Editing a nanobody against a bacterial DinB-like protein

The target is a DinB-like domain-containing protein from bacteria.

Target sequence: MLKRPSSEEYNPYFTGYISLVPEGNVTEHIASQLQVTTDLLSSLTDNEAVYRYAPEKWSLKEVIGHVTDTERVMSYRLLRISRGDTTPLPGFDQDELMKGAQYHEWSVSDLLQDYAAVRRATLTLLRGIPEEAWLRTGTVSDRNCSARALAYIIAGHELHHLNVIREKYLPATV

Starting nanobody, numbered sequentially rather than by an antibody scheme: QVQLVESGGGLVQVGGSLRLSCVVSGSTFSNYLVGWYRQAPGKRREMVADITAAGEKEYAGSVKGRFTISRDNAKKTSYLQMNNVKPEDTGVYYCRLFSWNSYWGQGTQVTVSS

This is the structural model for those sequences.
Amino acid sequence: MLKRPSSEEYNPYFTGYISLVPEGNVTEHIASQLQVTTDLLSSLTDNEAVYRYAPEKWSLKEVIGHVTDTERVMSYRLLRISRGDTTPLPGFDQDELMKGAQYHEWSVSDLLQDYAAVRRATLTLLRGIPEEAWLRTGTVSDRNCSARALAYIIAGHELHHLNVIREKYLPATV
Amino acid sequence: QVQLVESGGGLVQVGGSLRLSCVVSGSTFSNYLVGWYRQAPGKRREMVADITAAGEKEYAGSVKGRFTISRDNAKKTSYLQMNNVKPEDTGVYYCRLFSWNSYWGQGTQVTVSS
């Protein structure tokens, strides 16, 4: 039952994230990405991780924190929607969240601890979702959003940022 | 800070045409989904059209075949071409930018007269 969501289950804005998710069980993808992300980033020094590839862009530390923040919000939505809560949910402003976080001042070790803790909480949440609950739909910013679409967004949003990290940040760490 | 400014509204005769513009500042624009909405007096704001970053378009049934949404990423602008307008097209037209949040413009009035 946890199949790829149809296009009417989510705001088309998220198509680019969802399309990055490979075939197969999305919950297994989410679980395996913990190790992929940790392996990619655990050897970074704090000095390497303050890099910005342009003055107006986030530092690598801020990108890591943003992935964690977004998972917190998506898993919160997933909790409510999978439980049948139809209360309309707001969007969030990622730049306002970043200003309040000060992730640039965190160590890489602390950022990865936070990331891993959030991922582990997500995984235990996903294990408790009955098969029929994955199809439940709620409203975010006046648009449909199914529980399974949120799982795909968690996986795909992280994959998007891993691509950005590999392409824009890691080449400069030589 | 993301800001959206609509223009191009005004008076148009039944069967005529009008082009609305929405200029966006404070974002990269190219990653966002753009939507056009309208609100007639005493009614809820309703979706008219949207266009994804990849250029895929969707229309409300009431305007399909008459309205065309487009975008110019270099100018950070979306357009709504309104052809063969009808009295029920009268209202305030808003653009909306979707990401993890959504942002509204101030709106531009379109009035269809006989």

All structures and binding changes described here are computational predictions, not laboratory measurements.

Step 1 makes the edits N31G in CDR1 and A54D in CDR2, and predicted affinity is lower. Binder N31 only grazes target Y13, while binder A54 has no consistent partner. The variant cannot be placed reliably on the target, and such sparse contacts do not explain the loss. The starting design remains the incumbent, the best design so far and the base for the next edit.

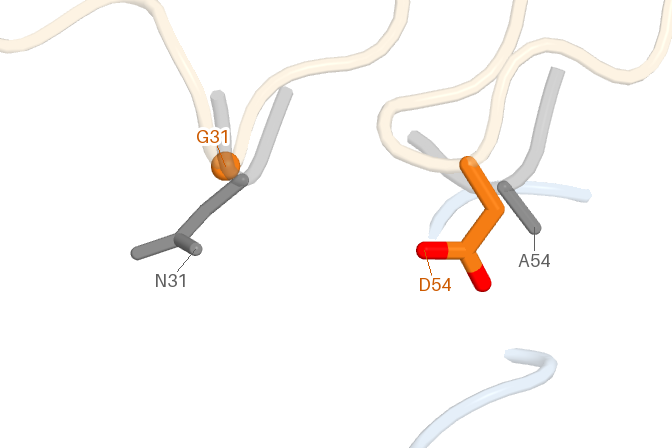
N31G and A54D, with no target residue near enough to draw; close-ups show old side chains in gray, new ones in orange and target residues in blue. Throughout, dashed lines are the polar contacts of just the one model drawn; some don't hold up in repeat predictions, and the text doesn't count them.

Step 2 combines L33Y with Y103N, and computed binding goes down sharply. Binder L33, in CDR1, rests against target P12 and Y13, and binder Y103, in CDR3, hydrogen-bonds to target D93. No dependable pose emerges for the variant. Tyrosine may crowd the first site, or asparagine may be too short for the second.

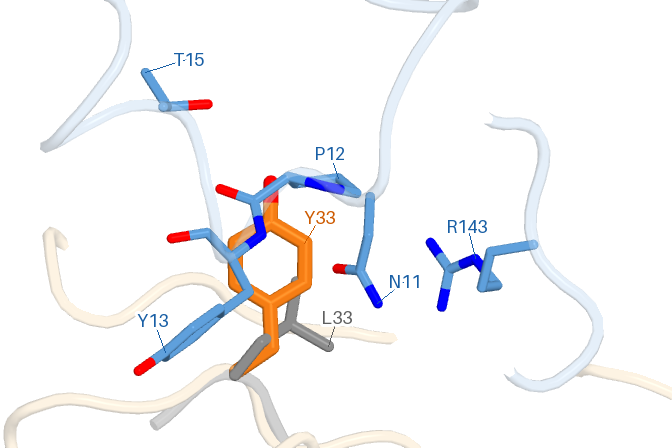
L33Y, laid onto the incumbent's pose, with target N11, P12, Y13, T15 and R143.

In step 3, L33I with F98L is predicted to be deleterious. The edits alter the binder's contact with target P12 and Y13 and remove a CDR3 ring that lies against target R143. Both replacements remain hydrophobic, which suggests that shape matters at one site or both, although the new contacts are uncertain.

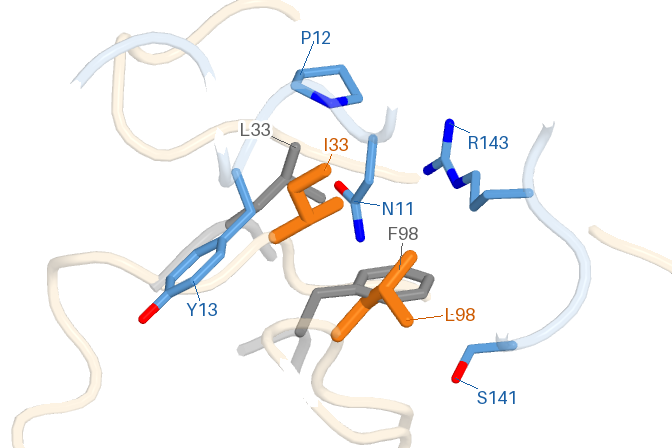
F98L and L33I with target N11, P12, Y13, S141 and R143.

Step 4 tries N31L and Y103A, and predicted affinity is much lower. The variant's position is unresolved, but alanine cannot make the side-chain hydrogen bond to target D93. Since binder N31 hardly engages the target, the loss of the large side chain at 103 is the likelier cause, though the pairing leaves this unproven.

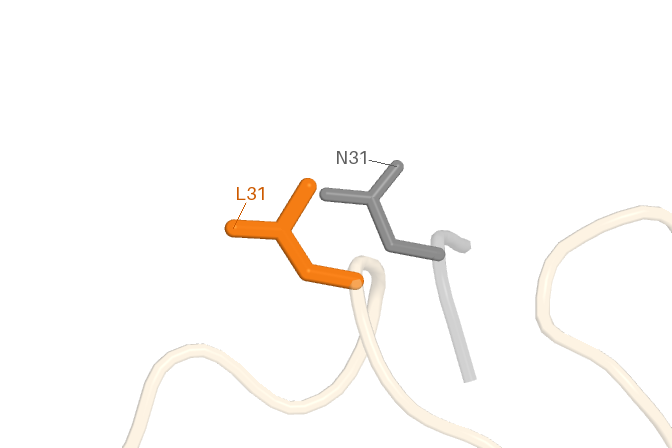
N31L, with no target residue close enough to show.

Step 5, T28A with N101Q, is predicted to destabilize the complex. Binder T28 makes no lasting contact, whereas binder N101 lies against target G91 and F92 and shares a backbone hydrogen bond with the latter. The longer glutamine may fit poorly beside this target loop, but there is no trustworthy pose to check. The starting design is still the incumbent.

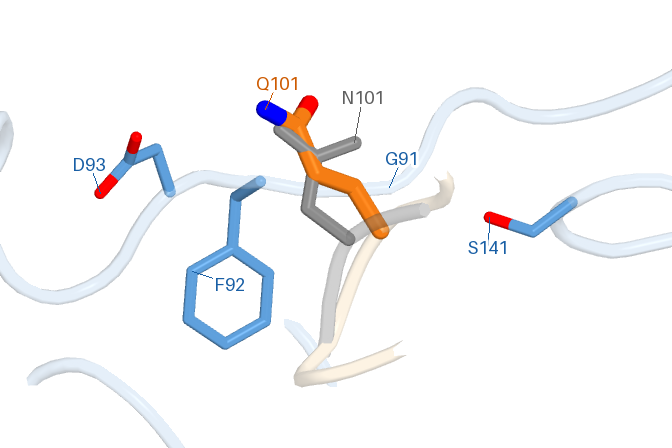
N101Q with target G91, F92, D93 and S141.

Step 6 pairs T52N with N101T, and computed binding goes up. Where binder T52 only brushes target P12, N52 sits against it and hydrogen-bonds to its backbone, as an amide side chain is well suited to do. Binder T101 gives up the backbone hydrogen bond to target F92 but now contacts D93 as well as G91 and F92.

Other contacts shift too. Binder E58 gains a salt bridge to target R143, binder F98 moves from that arginine to target Y13 and F14, and binder R96 loses its salt bridge to target D142. The gain cannot be assigned to either edit alone, and both are carried forward.

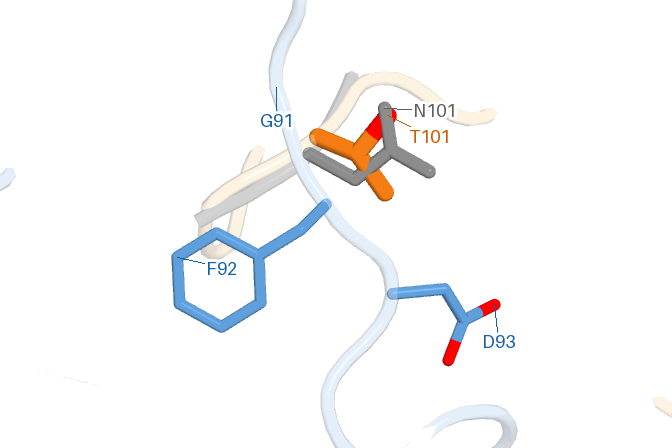
N101T with target G91, F92 and D93.

Step 7 makes the single edit L33S, which is predicted to be severely damaging. Leucine supplies a nonpolar surface for the rings of target P12 and Y13. Small, polar serine probably cannot cover them, and the variant finds no convincing placement.

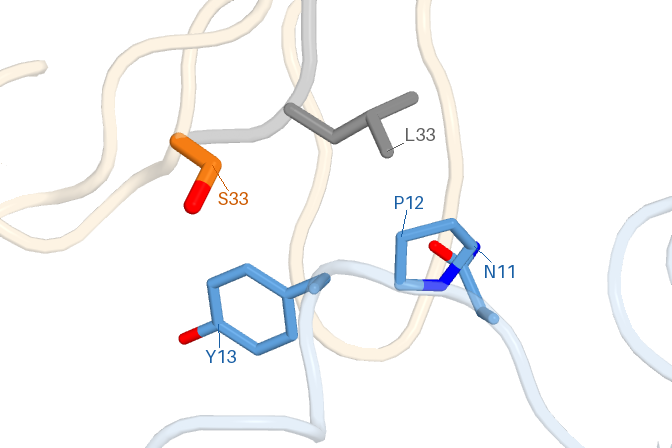
L33S with target N11, P12 and Y13.

Step 8 tests L33I alone, and predicted affinity is far lower. Isoleucine matches leucine in size and is similarly hydrophobic, but it branches closer to the backbone. With no reliable pose, we can only infer that the fit against target P12 and Y13 depends on leucine's shape. Even a conservative edit can be costly.

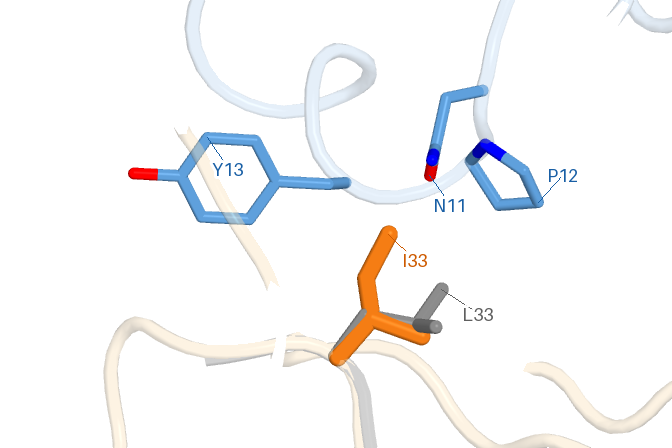
L33I, superimposed on the incumbent's pose, with target N11, P12 and Y13.

Step 9 introduces S99R in CDR3, and the edit is predicted to be highly beneficial. Binder S99 touches target Y13 and hydrogen-bonds to it. Arginine loses that bond but keeps the contact, extends along target Q94 and forms a salt bridge with target D95. Next door, binder W100 gains packing against the same Q94. A long, positive side chain apparently pays off by reaching an acidic group that serine leaves unused. This variant becomes the incumbent.

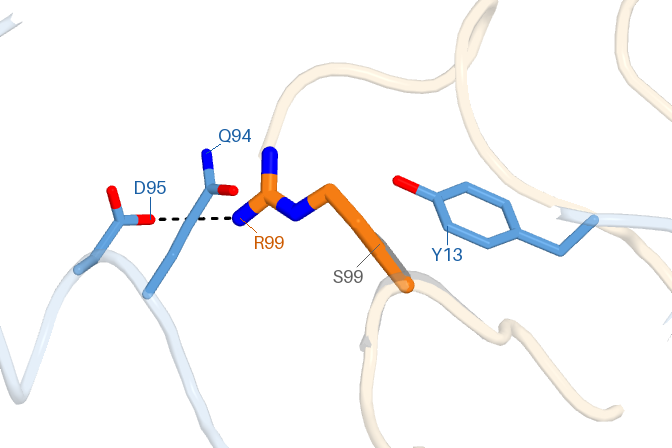
S99R with target Y13, Q94 and D95.

With N52T and E56K in step 10, computed binding goes down. The restored threonine touches target P12 without the hydrogen bond to its backbone. Binder K56 loses the faint contact that E56 has with target T15, and binder W100 slips away from target Y13. The missing hydrogen bond is a plausible cause, consistent with step 6, but the charge reversal may also contribute. The incumbent keeps N52 and E56.

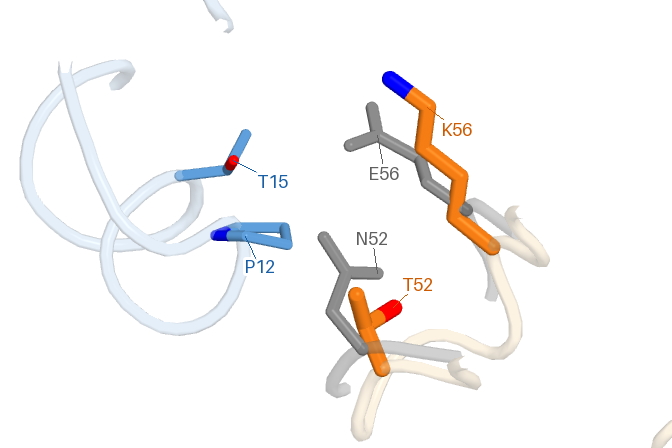
N52T and E56K with target P12 and T15.

Step 11, N52D with W100Y, is predicted to destabilize the complex greatly. In the incumbent, W100 nestles among target Y13, F14, Y17, T70, M74, F92, Q94, I153 and H157, with hydrogen bonds to Q94 and the F92 backbone. The smaller tyrosine would probably fill this pocket less well. Meanwhile, a charged aspartate at binder position 52 cannot donate a hydrogen bond to the carbonyl of target P12. Either edit could be responsible, and the variant's own contacts cannot be established.

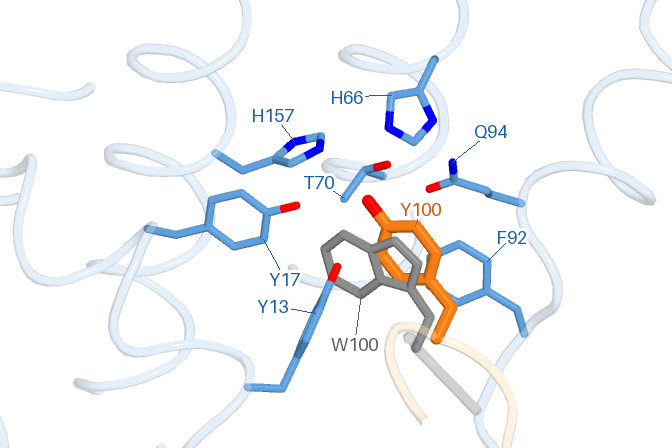
W100Y, laid onto the incumbent's pose, with target Y13, Y17, H66, T70, F92, Q94 and H157.

Step 12 brings together L33I and N52G, and predicted affinity is much lower. Glycine removes the side chain that bonds to target P12, and isoleucine reshapes the surface facing that same proline. The resulting pose is uncertain. Because L33I alone is so costly in step 8, this outcome says little about glycine.

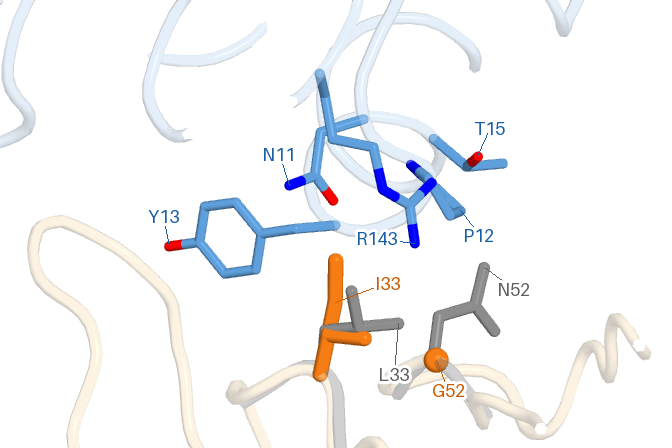
L33I and N52G, overlaid on the incumbent's pose, with target N11, P12, Y13, T15 and R143.

In step 13, L33Y with E58D is predicted to be strongly deleterious. The binder again loses the leucine that meets target P12 and Y13, and the acid that pairs with target R143 is shortened. No credible pose separates these effects, but suspicion falls on position 33, since every variant altered there fares worse.

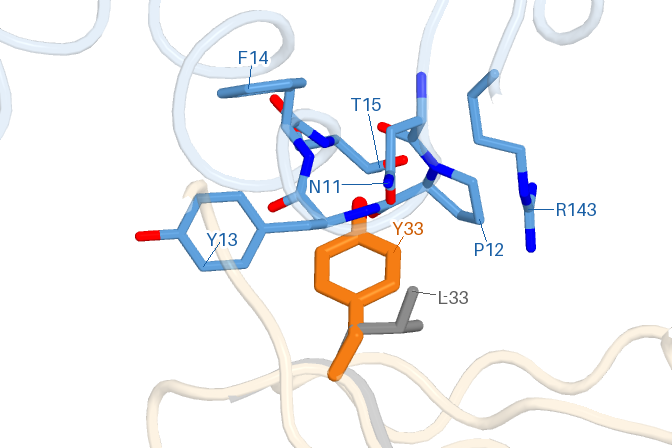
L33Y, set onto the incumbent's pose, with target N11, P12, Y13, F14, T15 and R143.

Step 14 makes E58Y and Y103W, and the pair is predicted to be advantageous. Binder position 58 trades its salt bridge with target R143 for packing against target P12, while R143 gains a hydrogen bond with Y37 of the binder's framework. Binder W103 lies against target D93, replacing the tyrosine's hydrogen bond. The added packing and the new partner for R143 may outweigh the polar contacts given up, although neither edit is tested alone. Both enter the incumbent.

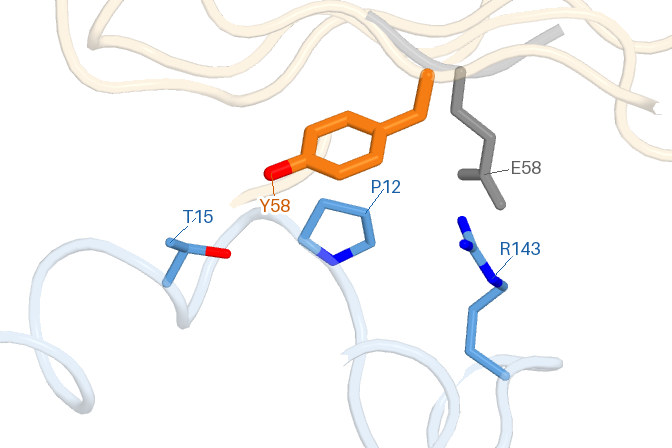
E58Y with target P12, T15 and R143.

Step 15 tries Y58I, which is predicted to be neutral. Isoleucine keeps the contact with target P12, and binder E56 picks up a hydrogen bond to target T15. Position 58 therefore seems able to meet the proline without an aromatic ring. With no clear gain, the incumbent retains Y58.

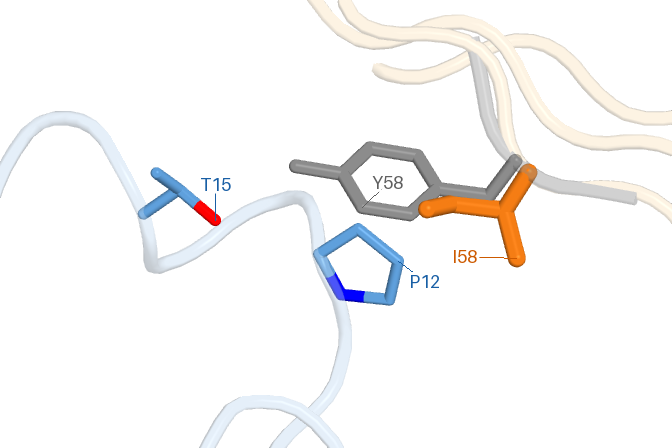
Y58I with target P12 and T15.

The best design overall is the one from step 14. It carries T52N, E58Y, S99R, N101T and Y103W, its interface is modelled with confidence, and its predicted affinity is far higher than that of the starting nanobody.

Final sequence: QVQLVESGGGLVQVGGSLRLSCVVSGSTFSNYLVGWYRQAPGKRREMVADINAAGEKYYAGSVKGRFTISRDNAKKTSYLQMNNVKPEDTGVYYCRLFRWTSWWGQGTQVTVSS

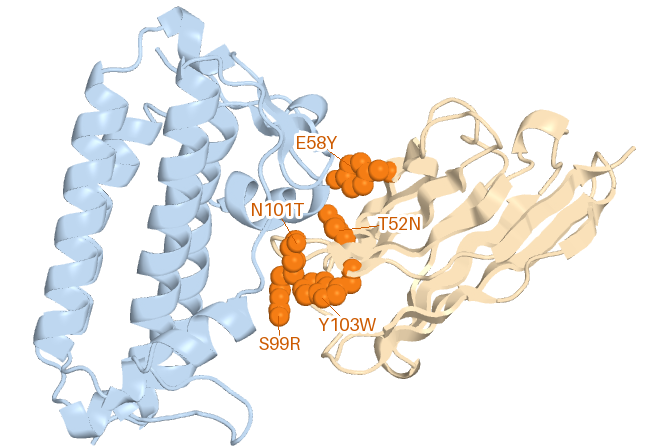
The whole final complex, with the target in pale blue, the binder in pale orange and side chains that differ from the start as orange spheres.

Against this target, the predictions favor a binder whose CDR3 sets a tryptophan, W100, into the largely hydrophobic pocket around target F14, Y17, M74 and F92. Beside it they favor a long, positive R99 that reaches target D95, a compact T101 against target G91 to D93, and a large aromatic at 103 next to target D93. Binder F98 adds a ring against target N11, Y13, F14 and S141. Of these preferences, only R99 rests on an isolated edit.

Around target P12 and Y13, the predictions favor leucine specifically at binder position 33, a hydrogen-bond donor such as asparagine at 52, and a packing side chain at 58, where tyrosine and isoleucine serve about equally. Binder D50 and Y37 provide polar partners for target R143, and binder R96 bonds to the backbone of target S141, though no edit tests these positions. The clearest thing to avoid is replacing L33, even with its isomer. Paired edits also argue, less directly, against shrinking the binder's aromatics at 98, 100 and 103, lengthening the side chain at 101, or giving up the asparagine at 52.